The target is an excisionase family DNA binding protein from Pectinatus.

Target sequence: MKFLTPQQVADMLQVDCDTIIAWLKQNKLPAVKIGDVWRIEEERLQNYLQQELDKNSIEEKYADYEDNVIPKKGRRGRKPTGKYDGLKEVLKNTKGKLINMTFAEVQDHMGDSLPQSAYRLRPWWANDYTHSQARAWLHSGWETRNVDLKNHKVTFERIKK

Starting minibinder: SKEERERIANLEAAMKASVILSKVKNAENAREALGILKEMIELAKFVKENLGPEDKKKYLKQLRIIFNIIEEFYGKFDDEEFQEALRELRELLQ

Predicted structure:
Amino acid sequence: MKFLTPQQVADMLQVDCDTIIAWLKQNKLPAVKIGDVWRIEEERLQNYLQQELDKNSIEEKYADYEDNVIPKKGRRGRKPTGKYDGLKEVLKNTKGKLINMTFAEVQDHMGDSLPQSAYRLRPWWANDYTHSQARAWLHSGWETRNVDLKNHKVTFERIKK
Amino acid sequence: SKEERERIANLEAAMKASVILSKVKNAENAREALGILKEMIELAKFVKENLGPEDKKKYLKQLRIIFNIIEEFYGKFDDEEFQEALRELRELLQ
Repeated sequence: MKFLTPQQVADMLQVDCDTIIAWLKQNKLPAVKIGDVWRIEEERLQNYLQQELDKNSIEEKYADYEDNVIPKKGRRGRKPTGKYDGLKEVLKNTKGKLINMTFAEVQDHMGDSLPQSAYRLRPWWANDYTHSQARAWLHSGWETRNVDLKNHKVTFERIKK
Repeated sequence: SKEERERIANLEAAMKASVILSKVKNAENAREALGILKEMIELAKFVKENLGPEDKKKYLKQLRIIFNIIEEFYGKFDDEEFQEALRELRELLQ
């Protein structure tokens, strides 16, 4: 029978042991407690981790990624400009220091759909001028400050000089 | 035993891959992505050295998916250390 200690799991994940203990107390990891000692069963932990990896990164996301890599026909026939111009215009005309938007509101301003990456990956919202969407808010004087992928909300903060 | 060592290595790989995936989904900039690339390089080497063919193939596939995300959003980052990490990892994932 193969069991791990919370410290062994913490070492593998490079987190504090107290984090693992908290997860154990919340029943987020398969384990047994004998007296004051937690024992984490290797096979059950492996199955749990594989299930999480499958849920978050696997065939479904791999297929989505390939779609995002393949250039759309519009890019060959005309410049892929203008998609974020509506958002840029709204941000240029907005007063104040902070703007909270839902992803639905962002789409309304764009007049188009956000890509799946915007819903799944914080990197899509990065303040990186090499991203066309980022140029829309950066060149209008704003940065993303907070992105809530769970609740589909983003906060823009005015760039100060 | 060899079987026990491979089972433990598989568990360690699964745990490290889970952490890497979470970090990529929440990365805010290229500097964070550089740290993730270094972890992916270490995991790729670990997987090649310690796992059998089936498990190795599985983790290398997952690393390729994550690598492509980093390359899409941060691949143009003008930093020599970052570009070297991209090249090294790309080679390991072939």

All structures and binding effects here are computed predictions that still await testing in the lab.

The first variant, A17I with F73S, is predicted to be a much weaker binder than the starting design, our initial reference. In the binder's first helix, Ala17 rests against the target's Leu53. In its third helix, Phe73 lies against the target's Leu121, Pro123, Trp124 and His131, with a backbone hydrogen bond to His131. The variant has no reliable docked structure. Serine probably leaves the aromatic ring's space unfilled, and isoleucine may crowd Leu53, but the effects can't be separated.

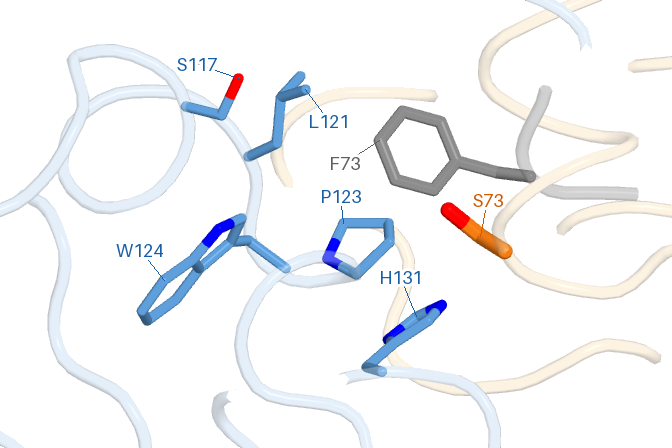
F73S beside the target's Leu121, Pro123, Trp124 and His131, with the old side chain in gray, the new one in orange and target residues in blue. In every panel, a dashed line is a polar contact in that particular model; some don't hold up in repeat predictions, and the text doesn't count them.

The binder with A27V should hold the target less avidly than the reference. Ala27 sits in a binder loop that just grazes the target's Arg122 and Pro123, and with valine there the binder's placement becomes uncertain. One possibility is that the loop has little room for a branched side chain.

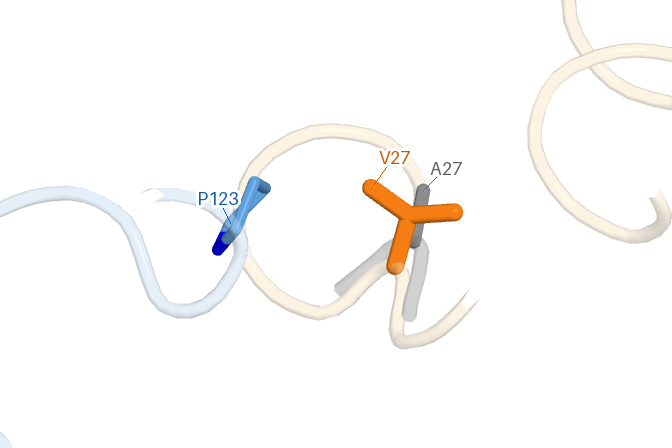
A27V next to the target's Pro123.

Checked in silico, K61Q with F73V looks like a major downgrade. The binder's Lys61, in the third helix, has no consistent partner on the target, whereas Phe73 has several. No dependable complex emerges. Shrinking the ring to a valine is the likelier cause, though the lysine mutation could contribute.

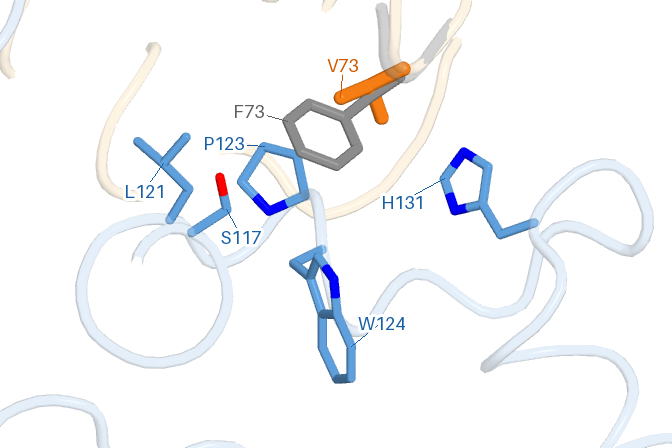
F73V, with the variant overlaid on the earlier design's pose, near the target's Leu121, Pro123, Trp124 and His131.

Next come A27S and K58R, and the predicted hold on the target gets tighter. The binder's Ser27 stays small and skims the target's Arg122 and Pro123 as alanine did. In the third helix, Lys58 had packed against and hydrogen bonded to the target's Gln50, which arginine only brushes. The binder's Val19 also loses contact with the target's Leu13. These contacts don't explain the gain, and neither mutation can claim it alone. Both are carried forward in the new reference.

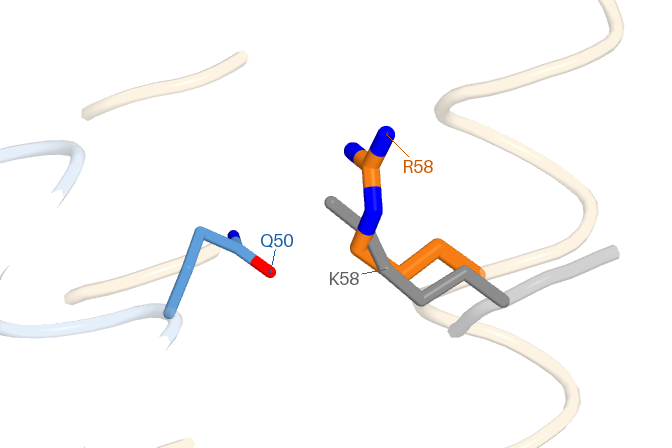
K58R beside the target's Gln50.

With N10Q, predicted binding deteriorates relative to the reference. Asn10, in the binder's first helix, hydrogen bonds to the target's Gln46. Glutamine offers the same amide on a longer arm, yet hardly reaches that partner. Hydrogen bonds from the binder's Leu11 backbone to Gln46 and from its Tyr59 to the target's Gln50 also disappear. This polar patch seems to need the amide at just the right distance, so Asn10 stays.

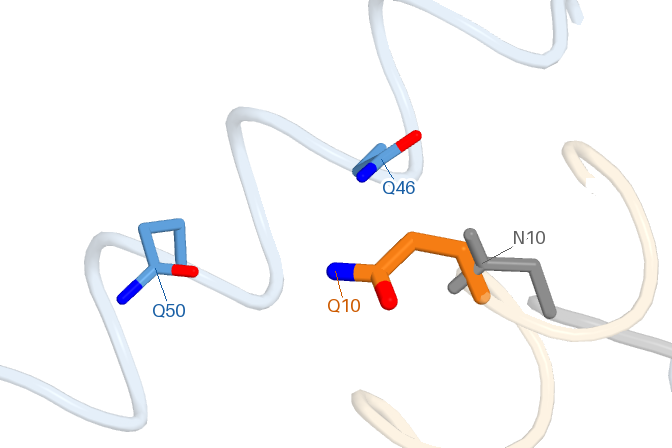
N10Q with the target's Gln46 and Gln50.

The pairing of Q62W and I69N is computed to be strongly unfavorable for binding. Both sit in the binder's third helix, where Gln62 lies against the target's Leu53 and hydrogen bonds to Ser57, and Ile69 leans on the target's Glu60. The variant can't be placed on the target with confidence. Tryptophan may be too bulky, asparagine too polar, or both.

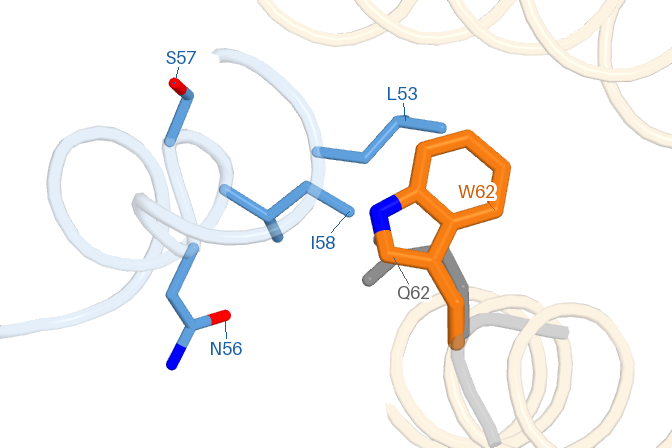
Q62W among the target's Leu53, Asn56, Ser57 and Ile58.

The variant with S18V and Q62V is predicted to bind about as well as the reference. In the binder's first helix, Ser18 only skims the target's Leu49 and Leu53, while valine settles against both and against Glu52. Meanwhile, the binder's Val62 gives up the hydrogen bond to the target's Ser57 and most of its contact with Leu53. A gain at one site may be cancelling a loss at the other. Neither mutation is kept from this variant.

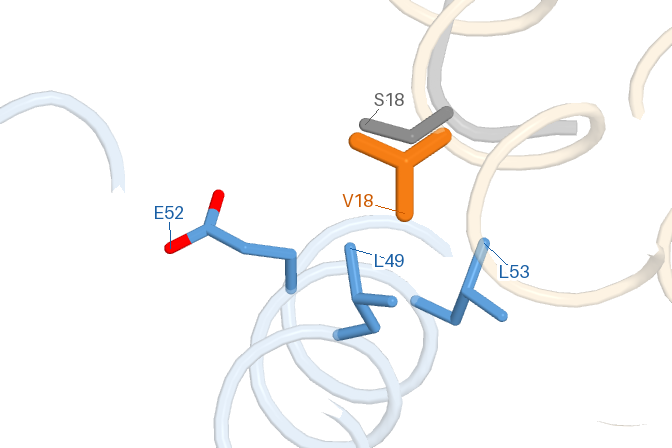
S18V facing the target's Leu49, Glu52 and Leu53.

With R7K, the binder should bind less avidly than the reference. Arg7, early in the first helix, forms a salt bridge with the target's Glu42, despite lying near the positive Lys2 of the target. Lysine keeps the charge but loses the bridge and merely brushes the target's Gln46. New contacts elsewhere, including a salt bridge from the binder's Lys61 to the target's Glu66, evidently don't compensate. Arginine's longer reach and broad charged tip may be what Glu42 requires.

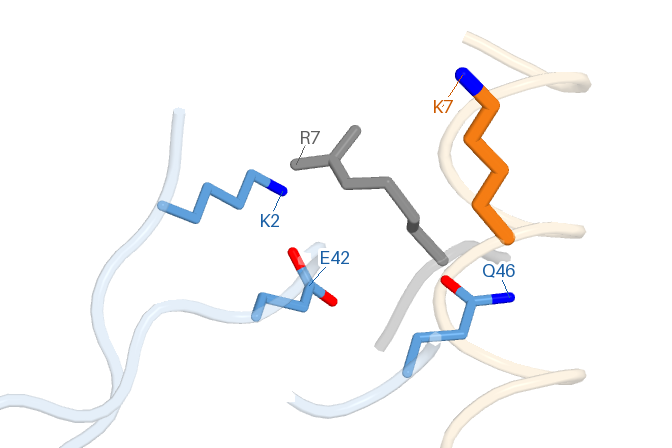
R7K near the target's Lys2, Glu42 and Gln46.

In simulation, L21I looks like a downgrade. Leu21, in the binder's first helix, rests on the target's Asn56, and isoleucine keeps that contact while adding the target's Ile58. But the binder's Lys25 comes away from the target's Leu121, its Gln62 leaves Leu53, and its Leu11 loses the backbone hydrogen bond to Gln46. Branching closer to the backbone may shift how the helix sits, so a local gain can cost contacts farther away.

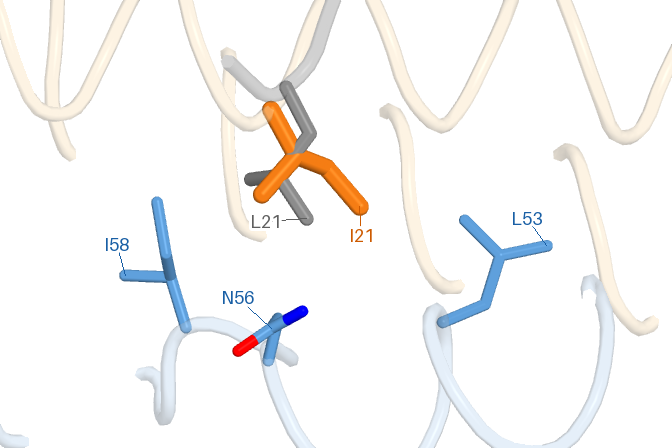
L21I alongside the target's Leu53, Asn56 and Ile58.

The next mutation is E28D, and the modelled hold is neither noticeably tighter nor looser. Glu28, in the binder's loop, lies against the target's Arg122. The shorter aspartate makes a salt bridge with it, and the binder's Asn26 gains packing and a backbone hydrogen bond there too. Surface salt bridges compete with water, which may be why these additions bring no clear benefit. The reference keeps Glu28.

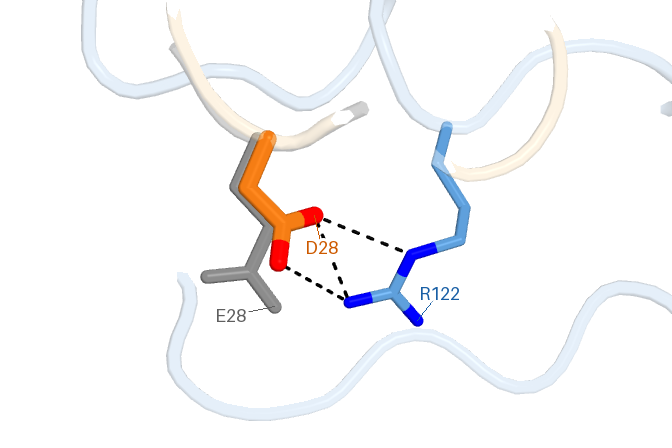
E28D beside the target's Arg122.

For L21A with I65L, predicted binding declines. Alanine at binder position 21 loses leucine's contact with the target's Asn56. In the binder's third helix, Ile65 had packed against the target's Ser57 and Glu60, but leucine only grazes Glu59. The links from the binder's Arg7 to the target's Glu42 and from its Tyr59 to Gln50 go as well. Either mutation could be responsible, since packing thins at both sites.

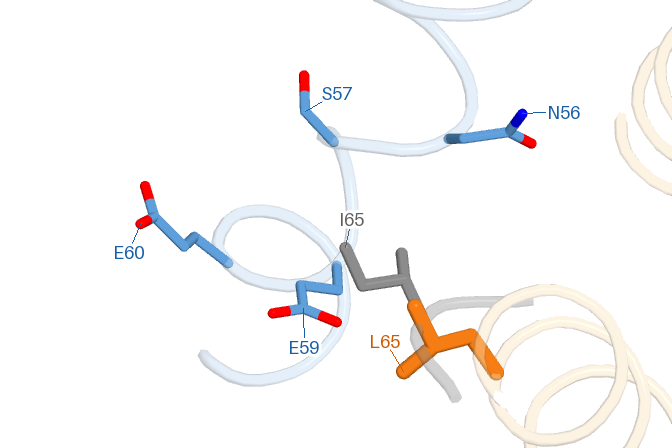
I65L near the target's Asn56, Ser57, Glu59 and Glu60.

The mutation E72H is computed to be favorable for binding. Glu72, in the binder's third helix, puts a negative charge close to the target's Asp64. Histidine removes that pairing and lays its ring against the target's Tyr65 and Val69. Relief of repulsion and added packing are both plausible reasons for the gain. His72 joins the reference.

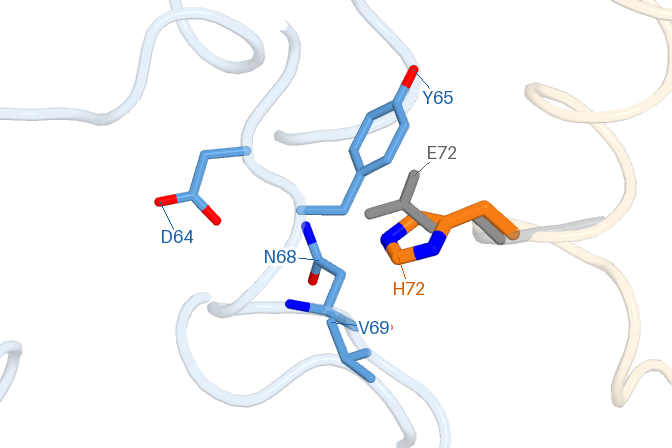
E72H with the target's Asp64, Tyr65, Asn68 and Val69.

Carrying E28K and F73Y, the next variant is predicted to be a weaker binder than the reference. The binder's Lys28 still lies against the target's Arg122, but now brings a positive charge to a positive neighbor. Its Tyr73 retains most of phenylalanine's contacts and adds a hydrogen bond to the target's Ser117, while losing touch with the target's Tyr65. The charge reversal, the added hydroxyl or both may be to blame, and neither is kept.

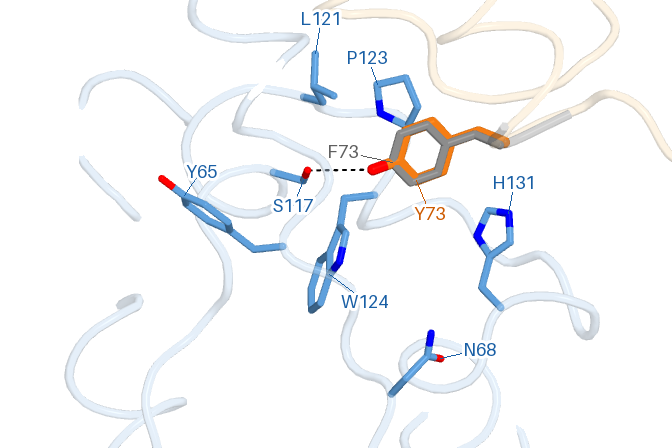
F73Y among the target's Tyr65, Ser117, Leu121, Pro123, Trp124 and His131.

A binder with M15L and S18V should bind more avidly than the reference. Both positions are in the first helix, facing a greasy stretch of the target. Leu15 keeps methionine's contacts with the target's Val9, Leu13 and Leu49 and adds Met12. Val18 packs against the target's Leu49 and Leu53, which serine only skimmed, and the binder's Val19 now reaches the target's Trp23. A better hydrophobic fit is the likely explanation, though neither mutation is tested alone. Both enter the reference.

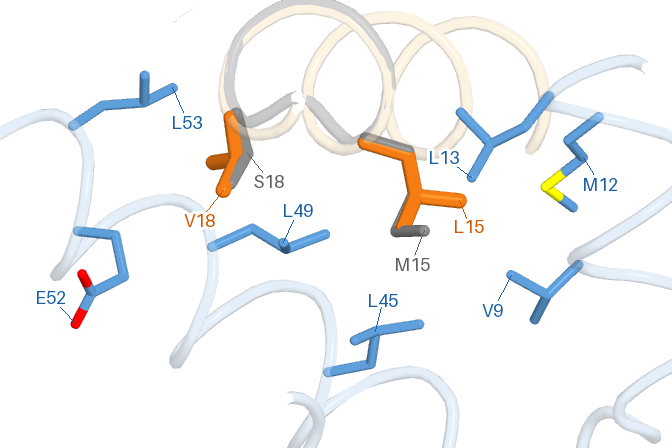
M15L and S18V against the target's Val9, Met12, Leu13, Leu45, Leu49, Glu52 and Leu53.

Modelled together, S27F and F73M look like a steep downgrade. Phe27 in the binder's loop presses on the target's Pro123. Met73 touches the target's Tyr65, Pro123 and His131, but loses Leu121, Trp124 and the backbone hydrogen bond to His131. Farther off, the binder's Asn10 loses its bond to the target's Gln46. A flexible chain may be a poor substitute for a flat ring, and a bulky loop residue may also disturb the fit.

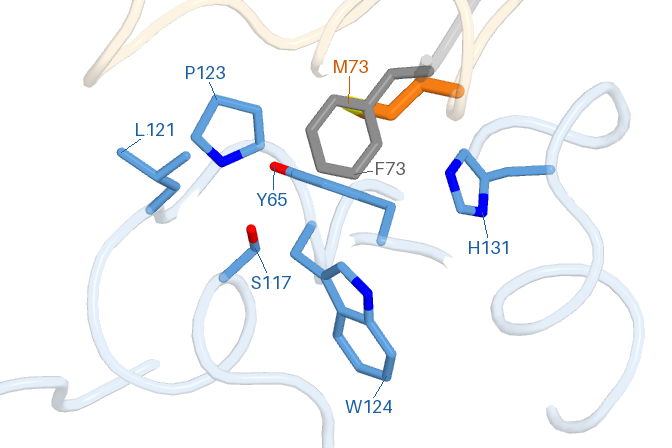
F73M near the target's Tyr65, Leu121, Pro123, Trp124 and His131.

Combine R58H with Y74L, and the predicted hold becomes far looser. The binder's His58 hydrogen bonds to the target's Gln50, which arginine only brushed. Late in the third helix, Tyr74 had rested on the target's Pro123, while leucine makes just glancing contact with Ala126 and Asp128. Aromatic rings pack well against proline, so losing that pairing is a reasonable suspect, although R58H can't be cleared.

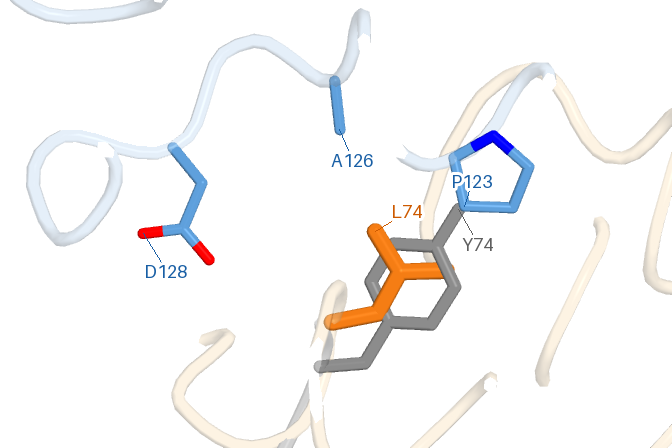
Y74L beside the target's Pro123, Ala126 and Asp128.

With N10L and F73V, predicted binding deteriorates sharply. The binder's Leu10 touches the target's Gln46, but its side chain can't make asparagine's hydrogen bond. Val73 keeps only the target's Pro123, losing Leu121, Trp124 and His131. The binder's Gln62 also parts from the target's Leu53 and Ser57. Both mutations remove interactions, so the loss may well be shared, and the reference stands.

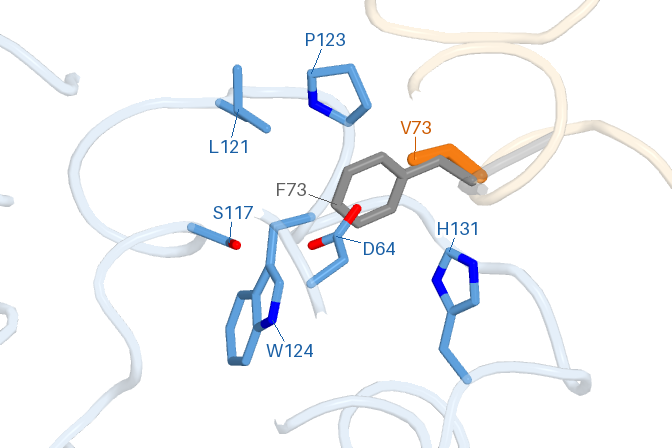
F73V with the target's Ser117, Leu121, Pro123, Trp124 and His131.

The best design overall is the one reached with M15L and S18V, which also carries A27S, K58R and E72H. It is predicted to bind far better than the starting design, with a confidently modelled interface.

Final sequence: SKEERERIANLEAALKAVVILSKVKNSENAREALGILKEMIELAKFVKENLGPEDKKRYLKQLRIIFNIIEHFYGKFDDEEFQEALRELRELLQ

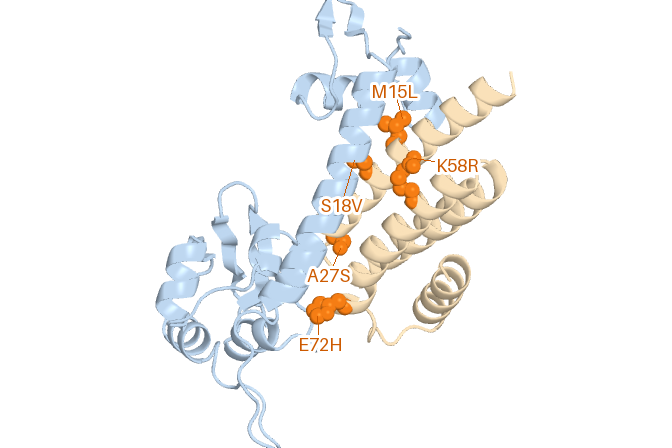
The final complex, with the target in pale blue, the binder in pale orange and side chains that differ from the start as orange spheres.

For this target, the predictions favor a hydrophobic face on the binder's first helix. Leu11, Ala14, Leu15, Ala17, Val18 and Val19 together cover the target's Val9, Met12, Leu13, Trp23, Leu45, Leu49 and Leu53. Nearby, shape matters as well as chemistry: the binder's Arg7 for the target's Glu42, Asn10 for Gln46 and Leu21 for Asn56 each outperform a close relative.

On the binder's third helix, they favor Phe73 against the target's Leu121, Pro123, Trp124 and His131, with Tyr74 also on Pro123. Every variant replacing either ring fares worse, though each carries another mutation too. The binder's Tyr59 and Gln62 supply hydrogen bonds, its Ile65 and Ile69 supply packing, and histidine suits position 72 better than an acid next to the target's Asp64.

In the binder's loop, the models favor a small residue at position 27 and accept either acid at 28. They argue against bulk at 27, against swapping away the aromatic rings, and against trusting a new contact that costs established ones elsewhere.